This site on Pcc1, a protein from Oxymonadida annotated as a transcription factor, poses two chemical problems side by side. The edge of a β-strand offers backbone groups that need hydrogen-bond partners, while the neighbouring helical face mixes greasy side chains with charged ones. A binder has to suit both surfaces at once.

The target sequence: MEITCDISVDTKNNEDAVILQRALSVDPDLFPQQSSRLLTTNNNQLLIHFRAISAKNLRVNVSGFMDLLALSLQALALADKMQ

The starting design, a 94-residue minibinder: NSSSSSSLLALLAIIEKVVFILLIIIEKGEEMTEEEIEEMIEEEIEEEEEVEIEVEKDEEDGKIIIVIKLGDIGAKIELRKGKKRVITVQAIPN

Predicted starting complex, target first:
């Protein structure tokens, strides 16, 4: 069974979408071979495509990614305030 | 704007909770209405007064679509369960 999850995050501006994509540009070969993800930006959107062999596998990968995304955003927000 | 990063963090937390709920629904194979799914999501979301949730199901394609709006930002989540036709065709038993 194959499950896909497409997430489109609508930011206020293109800069935020690009910043998130850049902060999360992790080499795909660092992830297990059981799932895949693809990140792209389109104007004011960050597009994330997940594919996995099971719901449990997908949940673990999506949860880990979203945690990383939140941490990256917190780090970028802190750096932005210091400028 | 300094507050835009805070709103985005809140949105990301909501997205994670929604995806978790959707994957539980798919794993159980339960037939839930759009209204029931919306209620489950609203129970899991913390006290965010400005969050709007819209649920759409397409049972023919096995898709669930969630639209999240938080002020002037938002997200769209599309979860789809794949078909097992390749396995049924017995293309590669070994």
């Amino acid at each position: 069974m194959e499950i896909t999850c497409d997430i489109s995050v609508d930011t206020k501006n293109n800069e935020d979408a690009v910043i998130l994509q850049r902060a999360l540009s992790v080499d795909p070969d660092l992830f297990p071979q059981q799932s895949s993800r693809l990140l792209t930006t389109n104007n004011n959107q960050l597009l994330i495509h997940f594919r996995a062999i099971s719901a449990k596998n997908l949940r673990v990968n999506v949860s880990g990614f979203m945690d990383l995304l939140a941490l990256s955003l917190q780090a970028l927000a802190l750096a932005d305030k210091m400028q | 704007n300094s507050s835009s990063s805070s709103s985005l963090l809140a949105l990301l937390a909501i997205i994670e909770k929604v995806v978790f709920i959707l994957l539980i629904i798919i794993e159980k194979g339960e037939e839930m209405t759009e209204e029931e799914i919306e209620e489950m999501i609203e129970e899991e979301i913390e006290e965010e007064e400005e969050v709007e949730i819209e649920v759409e199901k397409d049972e023919e394609d096995g898709k669930i679509i969630i639209v999240i709006k938080l002020g002037d930002i938002g997200a769209k989540i599309e979860l789809r369960k794949g078909k097992k036709r390749v396995i049924t065709v017995q293309a590669i038993p070994n």

All structures here are computed, as is every verdict on whether a mutation strengthens, weakens or preserves binding.

The binder lays its first helix across the target's helical face, and its third strand pairs with the target's strand from Glu2 to Asp10. All mutations are in the binder, and each mutant is compared with the parent sequence, the best design up to that point.

## Mutant 1: helix and strand

With F20Y, L23M, I77G and L79K, the predicted effect is strongly negative. No reliable pose emerges. In the parent, Phe20 and Leu23 rest against target Arg59, while Ile77 covers target Ile7 and Leu79 meets target Ile3 and Cys5. Stripping one nonpolar strand side chain and charging the other is a plausible cause, though the helix changes may contribute.

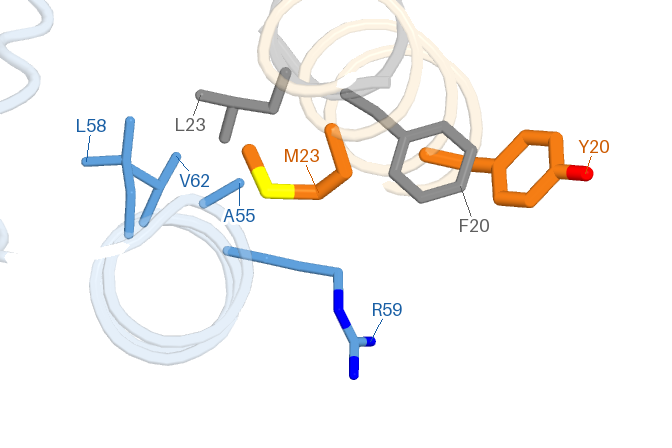
L23M and F20Y near target Ala55, Leu58, Arg59 and Val62, with old side chains gray, new ones orange and target residues blue. Dashes in these pictures mark polar contacts in a single prediction; the text counts only contacts that most of the models share.

## Mutant 2: positions 19 and 76

V19M with K76R scores level with the parent sequence, which stays. Methionine keeps valine's contact with target Val62 and also reaches Cys5, but binder Glu16 loses its hydrogen bond to target Ser63. Arg76 pairs with target Ser8 through the backbone, just as lysine does.

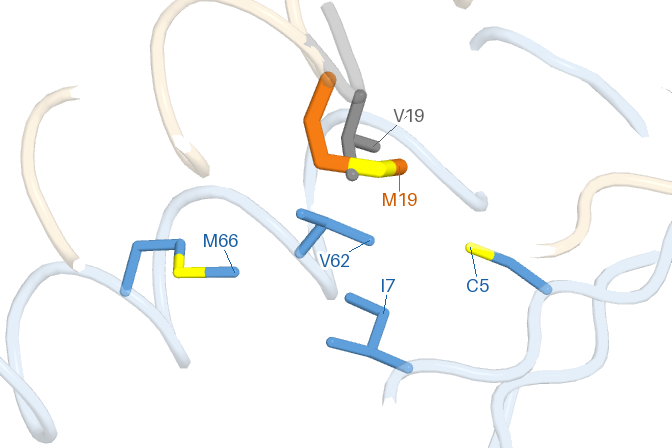
V19M beside target Cys5, Ile7, Val62 and Met66.

## Mutant 3: positions 15 and 84

I15V and K84Y together score below the parent. Ile15 bridges target Ile7 and Met66, strand to helix, whereas the shorter valine reaches only Met66. Tyr84, in a loop previously clear of the target, just grazes it. The binder shifts, losing backbone bonds to target Ser8 and Asp10 and Ile77's contact with Ile7, which suggests that the bridge helps seat the strand.

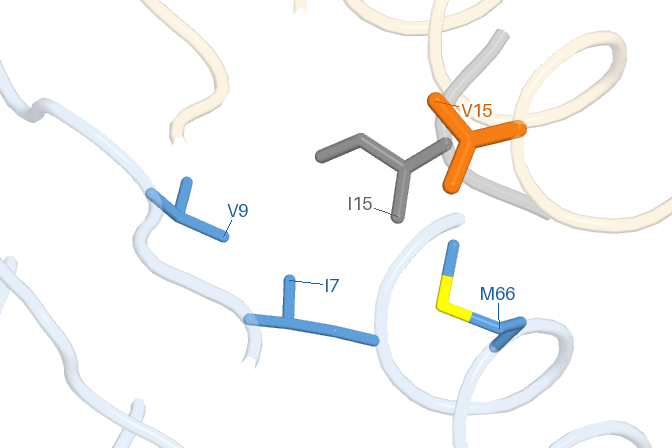
I15V among target Ile7, Val9 and Met66.

## Mutant 4: along the helix and at 77

The combination S4E, L8Y, L23V and I77D falls far below the parent. The model cannot place it with confidence. An aspartate where Ile77 covers target Ile7 should be costly to bury, but the tyrosine replacing Leu8 against target Leu73, or either other change, could share the blame.

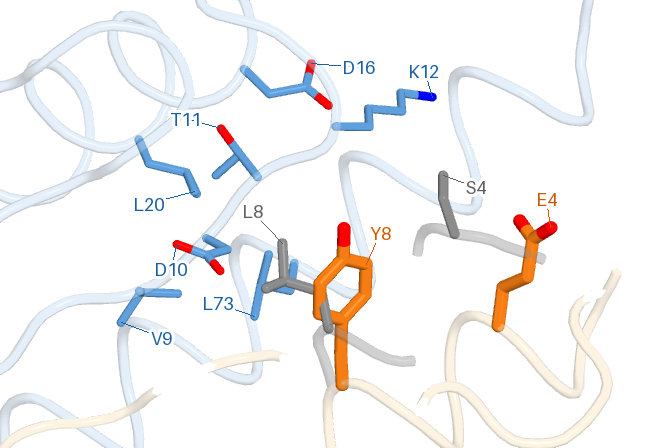
L8Y and S4E near target Val9, Lys12, Asp16, Leu20 and Leu73.

## Mutant 5: two glutamines

For L8Q with E78Q, the predicted effect is strongly positive, and this becomes the parent sequence. Gln8 still lies against target Leu73. Gln78 keeps the backbone pairing with target Asp6 while removing a negative charge beside that carboxylate. Binder Ile15 also gains target Val9, and hydrogen bonding to target Ser8 and Asp10 increases. Relief of repulsion is an attractive explanation, although neither mutation is tested alone.

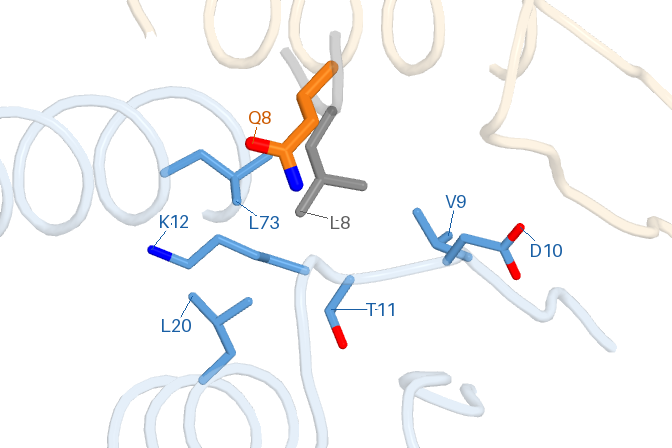
L8Q near target Val9, Thr11, Lys12, Leu20 and Leu73.

## Mutant 6: the strand's end

R80H plus G82Y leaves the prediction essentially unchanged and is not kept. Both positions hold their backbone bonds, to target Thr4 and Glu2 respectively, and neither ring adds a contact. Main-chain pairing can accommodate quite different side chains.

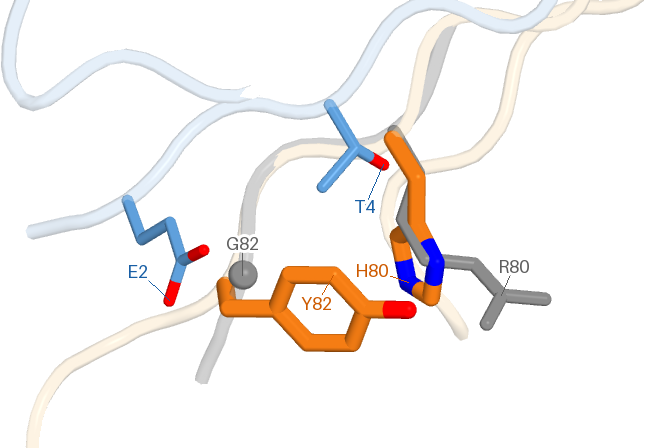
R80H and G82Y opposite target Glu2 and Thr4.

## Mutant 7: four scattered sites

L9F, G74N, Q78K and N94H have a large negative predicted effect. Phe9 adds target Leu73 to leucine's contacts with Ala70 and Gln74, Lys78 leans on target Asp6, Asn74 preserves the bonds to target Asp10, and His94 stays clear. Binder Ile15 loses target Val9, but the contacts hardly explain so large a drop.

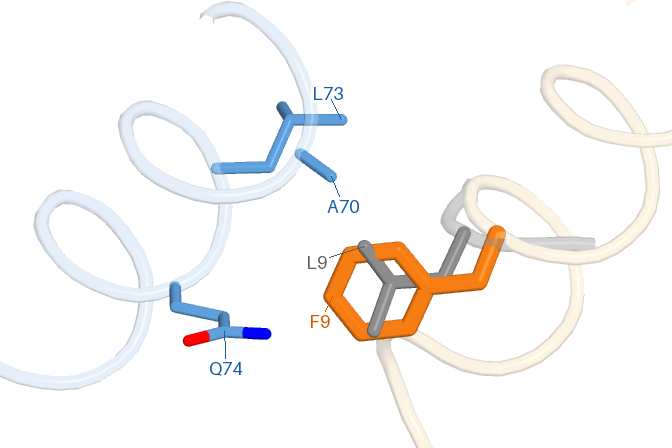
L9F against target Ala70, Leu73 and Gln74.

## Mutant 8: positions 5, 76, 81 and 82

Carrying S5T, K76Q, K81I and G82H, this mutant scores above the parent sequence and replaces it. Thr5 settles against target Ala77, which serine only brushes. Gln76 and Ile81 retain their predecessors' contacts with target Ser8 and Met1. Where glycine offers only backbone pairing, His82 also lies against target Glu2 and Thr4 and hydrogen-bonds to Thr4. The added contacts at both ends of the interface probably help, though their shares cannot be separated.

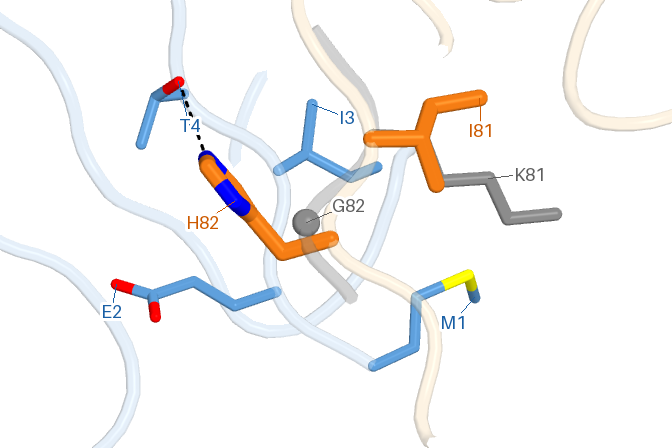
G82H and K81I alongside target Met1, Glu2, Ile3 and Thr4.

## Mutant 9: two leucines

The predicted effect of L23I with L79A is negative. Ile23 keeps leucine's contacts with target Ala55, Leu58 and Arg59, but Ala79 no longer reaches target Ile3 or Cys5. The binder moves, gaining some helix contacts while Ile15 leaves target Ile7 and Val9. The space vacated at 79 looks the likelier cause.

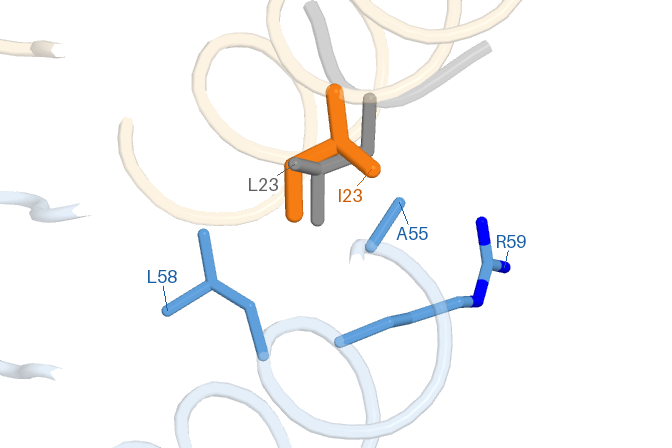
L23I against target Ala55, Leu58 and Arg59.

## Mutant 10: shorter strand side chains

Q78N and I81V score about the same as the parent, which is retained. Asn78 still pairs with target Asp6 and Val81 still touches target Met1, although binder Leu79 slips off target Cys5. Either neutral amide seems acceptable at 78.

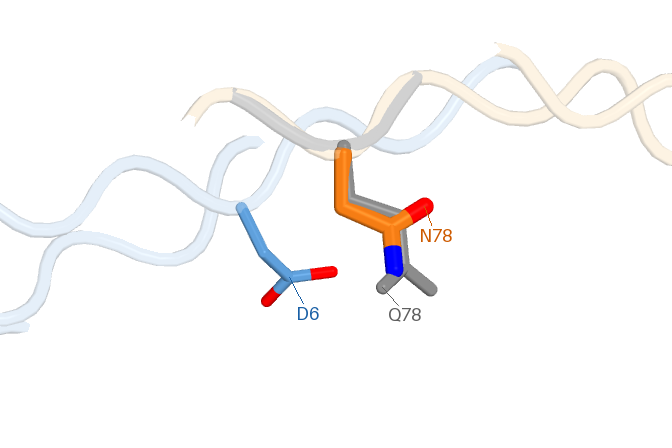
Q78N opposite target Asp6.

## Mutant 11: two tyrosines

Introducing L9Y and Q76Y puts the design below the parent sequence. Tyr9 keeps the contacts with target Ala70 and Gln74 and adds a hydrogen bond to the latter's backbone. Tyr76 keeps main-chain pairing with target Ser8 but loses the additional bond there. As in mutant 7, a ring at 9 adds contact without improving the design.

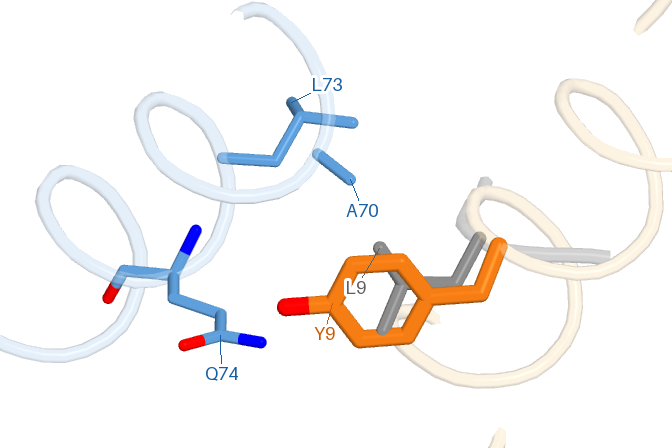
L9Y beside target Ala70, Leu73 and Gln74.

## Mutant 12: position 16 and the strand

E16Y, L79I, R80K and H82G give a negative predicted effect. Tyr16 preserves the bond to target Ser63, touches Met66 and removes a like charge near Asp67, and binder Glu27 gains a salt bridge to target Arg59. Lys80 pairs as before. However, Ile79 loses target Ile3 and Gly82 gives up histidine's side-chain contacts, so the strand's losses may outweigh the helix's gains.

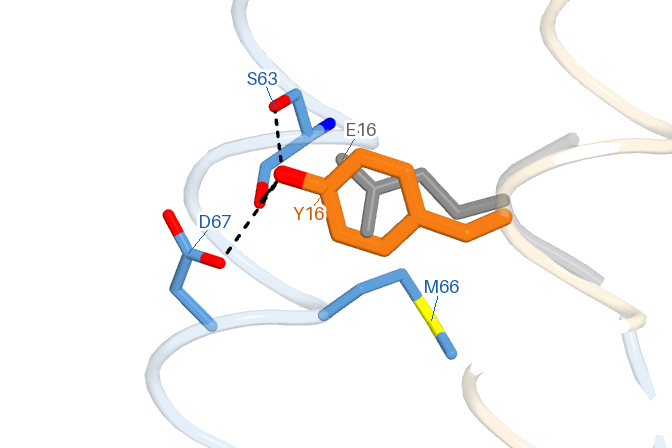
E16Y near target Ser63, Met66 and Asp67.

## Mutant 13: shorter helix side chains

E16D with V19A scores far below the parent. No dependable complex is predicted. Aspartate keeps the charge near target Asp67 but may be too short to bond to Ser63, and alanine probably cannot cover target Val62 as valine does.

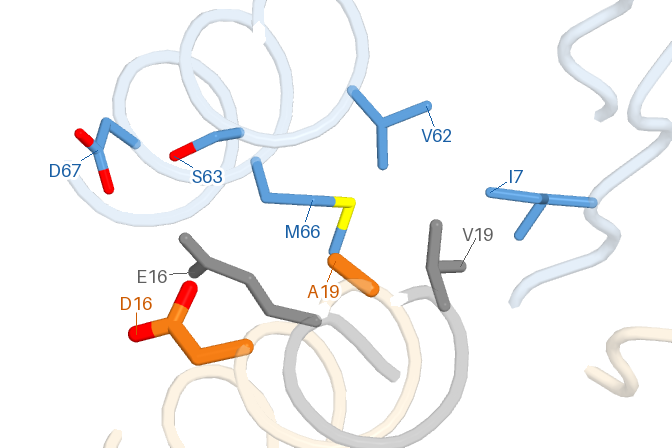
E16D and V19A laid onto the parent's pose, near target Ile7, Val62, Ser63, Met66 and Asp67.

## Mutant 14: positions 11, 16, 75 and 77

For L11M, E16A, A75Q and I77L, the predicted effect is strongly negative. The pose is again uncertain. Ala16 cannot make the side-chain bond to target Ser63, and leucine changes the shape presented to target Ile7. Binder residues 11 and 75 only skim target Val9 in the parent, so larger ones might crowd it.

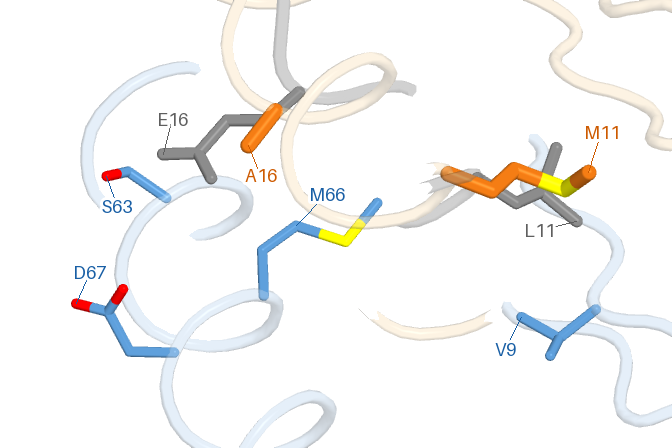
E16A and L11M near target Val9, Ser63, Met66 and Asp67.

## Mutant 15: aromatics and leucines

Q8L, E16F, I77L and L79Y land well below the parent sequence, by a large margin. The binder shifts: Phe16 trades target Ser63 for Phe65, Met66 and Leu69, and Leu8 moves from target Leu73 to Thr11 and Leu20. Leu77 and Tyr79 make no lasting contact. The greasier helix may favor a placement that the strand cannot follow.

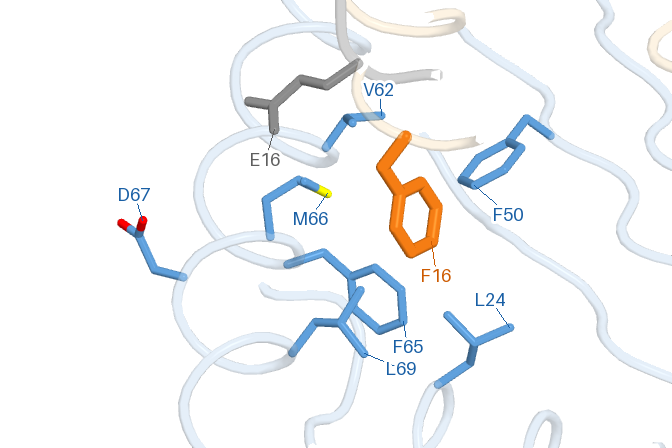
E16F among target Val62, Phe65, Met66, Asp67 and Leu69.

## Mutant 16: along the strand

With I73K, I77V, I81A and H82G, the predicted effect is negative and large. Val77 still meets target Ile7, but Lys73 barely reaches target Asp10, Ala81 loses target Met1, and Gly82 keeps only its backbone bond. Binder Ile15 also loses target Val9. Backbone pairing apparently needs side-chain packing to support it.

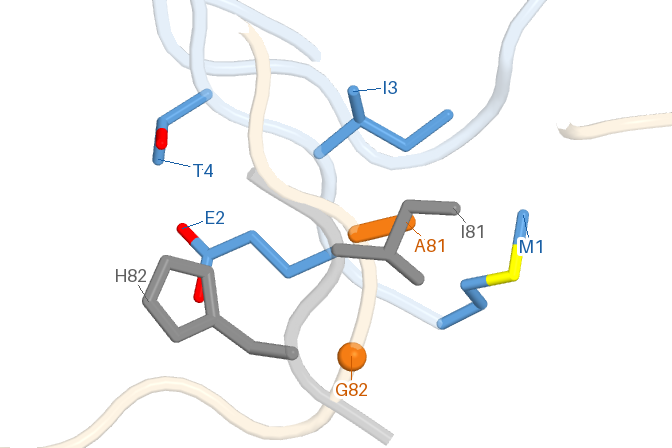
H82G and I81A alongside target Met1, Glu2, Ile3 and Thr4.

## Mutant 17: positions 9 and 76

The pair L9A and Q76L scores far below the parent. It yields no trustworthy pose. Alanine likely leaves target Ala70 and Gln74 uncovered, while leucine puts a nonpolar group beside target Ser8, where lysine, arginine and glutamine are all tolerated.

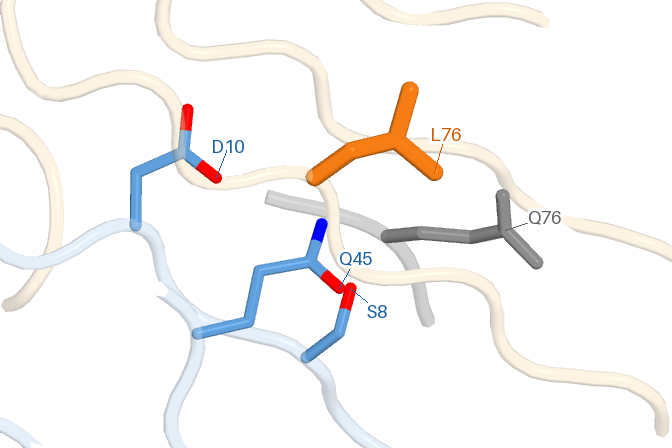
Q76L laid onto the parent's pose, near target Ser8, Asp10 and Gln45.

## Mutant 18: positions 79 and 82

L79F with H82K has a strongly negative predicted effect. The model finds no convincing placement. Phenylalanine may be too bulky for leucine's niche at target Ile3 and Cys5, and lysine may not reproduce histidine's fit against target Thr4.

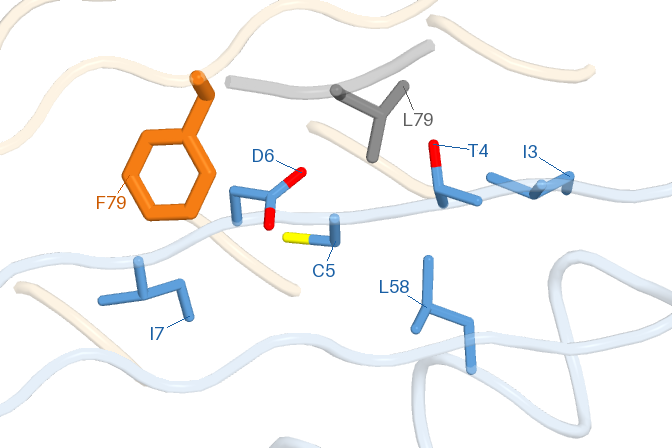
L79F laid onto the parent's pose, near target Ile3, Cys5, Ile7 and Leu58.

## What the target wants

The best design is mutant 8, which carries S5T, L8Q, K76Q, E78Q, K81I and G82H. It scores far above the start, with a confidently predicted interface.

Its sequence: NSSSTSSQLALLAIIEKVVFILLIIIEKGEEMTEEEIEEMIEEEIEEEEEVEIEVEKDEEDGKIIIVIKLGDIGAQIQLRIHKKRVITVQAIPN

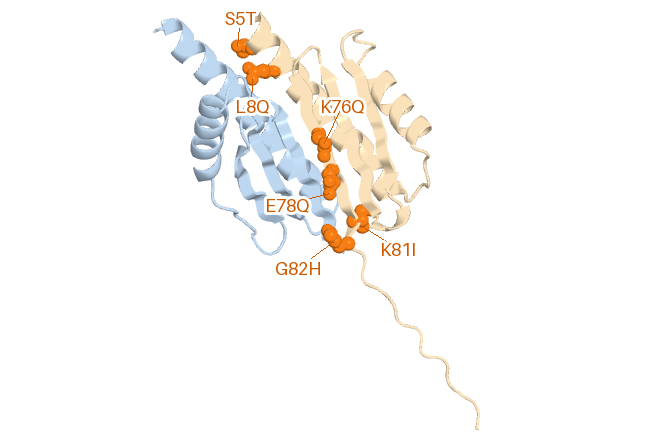
The final complex, with the target pale blue, the binder pale orange and the side chains that differ from the start as orange spheres.

Since mutations always come in groups, each positional preference is an inference. The predictions favor a binder strand paired with target Glu2, Thr4, Asp6, Ser8 and Asp10, backed by aliphatic side chains: Ile77 on target Ile7, Leu79 on Ile3 and Cys5, and isoleucine or valine at 81 on Met1. Every mutant altering 77 or 79 scores lower. Between these, they favor a polar residue at 76, a neutral amide at 78 and histidine at 82.

On the binder's helix, they favor Leu9 against target Ala70 and Gln74, the unvaried Leu12 on the patch around Met66 and Leu69, and Ile15 bridging Ile7, Val9 and Met66. Valine or methionine at 19 covers target Val62, with Phe20 and Leu23 against Arg59. Thr5 and Gln8 suit the helix's start, and Glu16, bonded to target Ser63, is never bettered despite nearby Asp67.

The predictions argue against an acid facing target Asp6, against shrinking or charging the nonpolar anchors, and against aromatic rings at binder positions 9 and 79.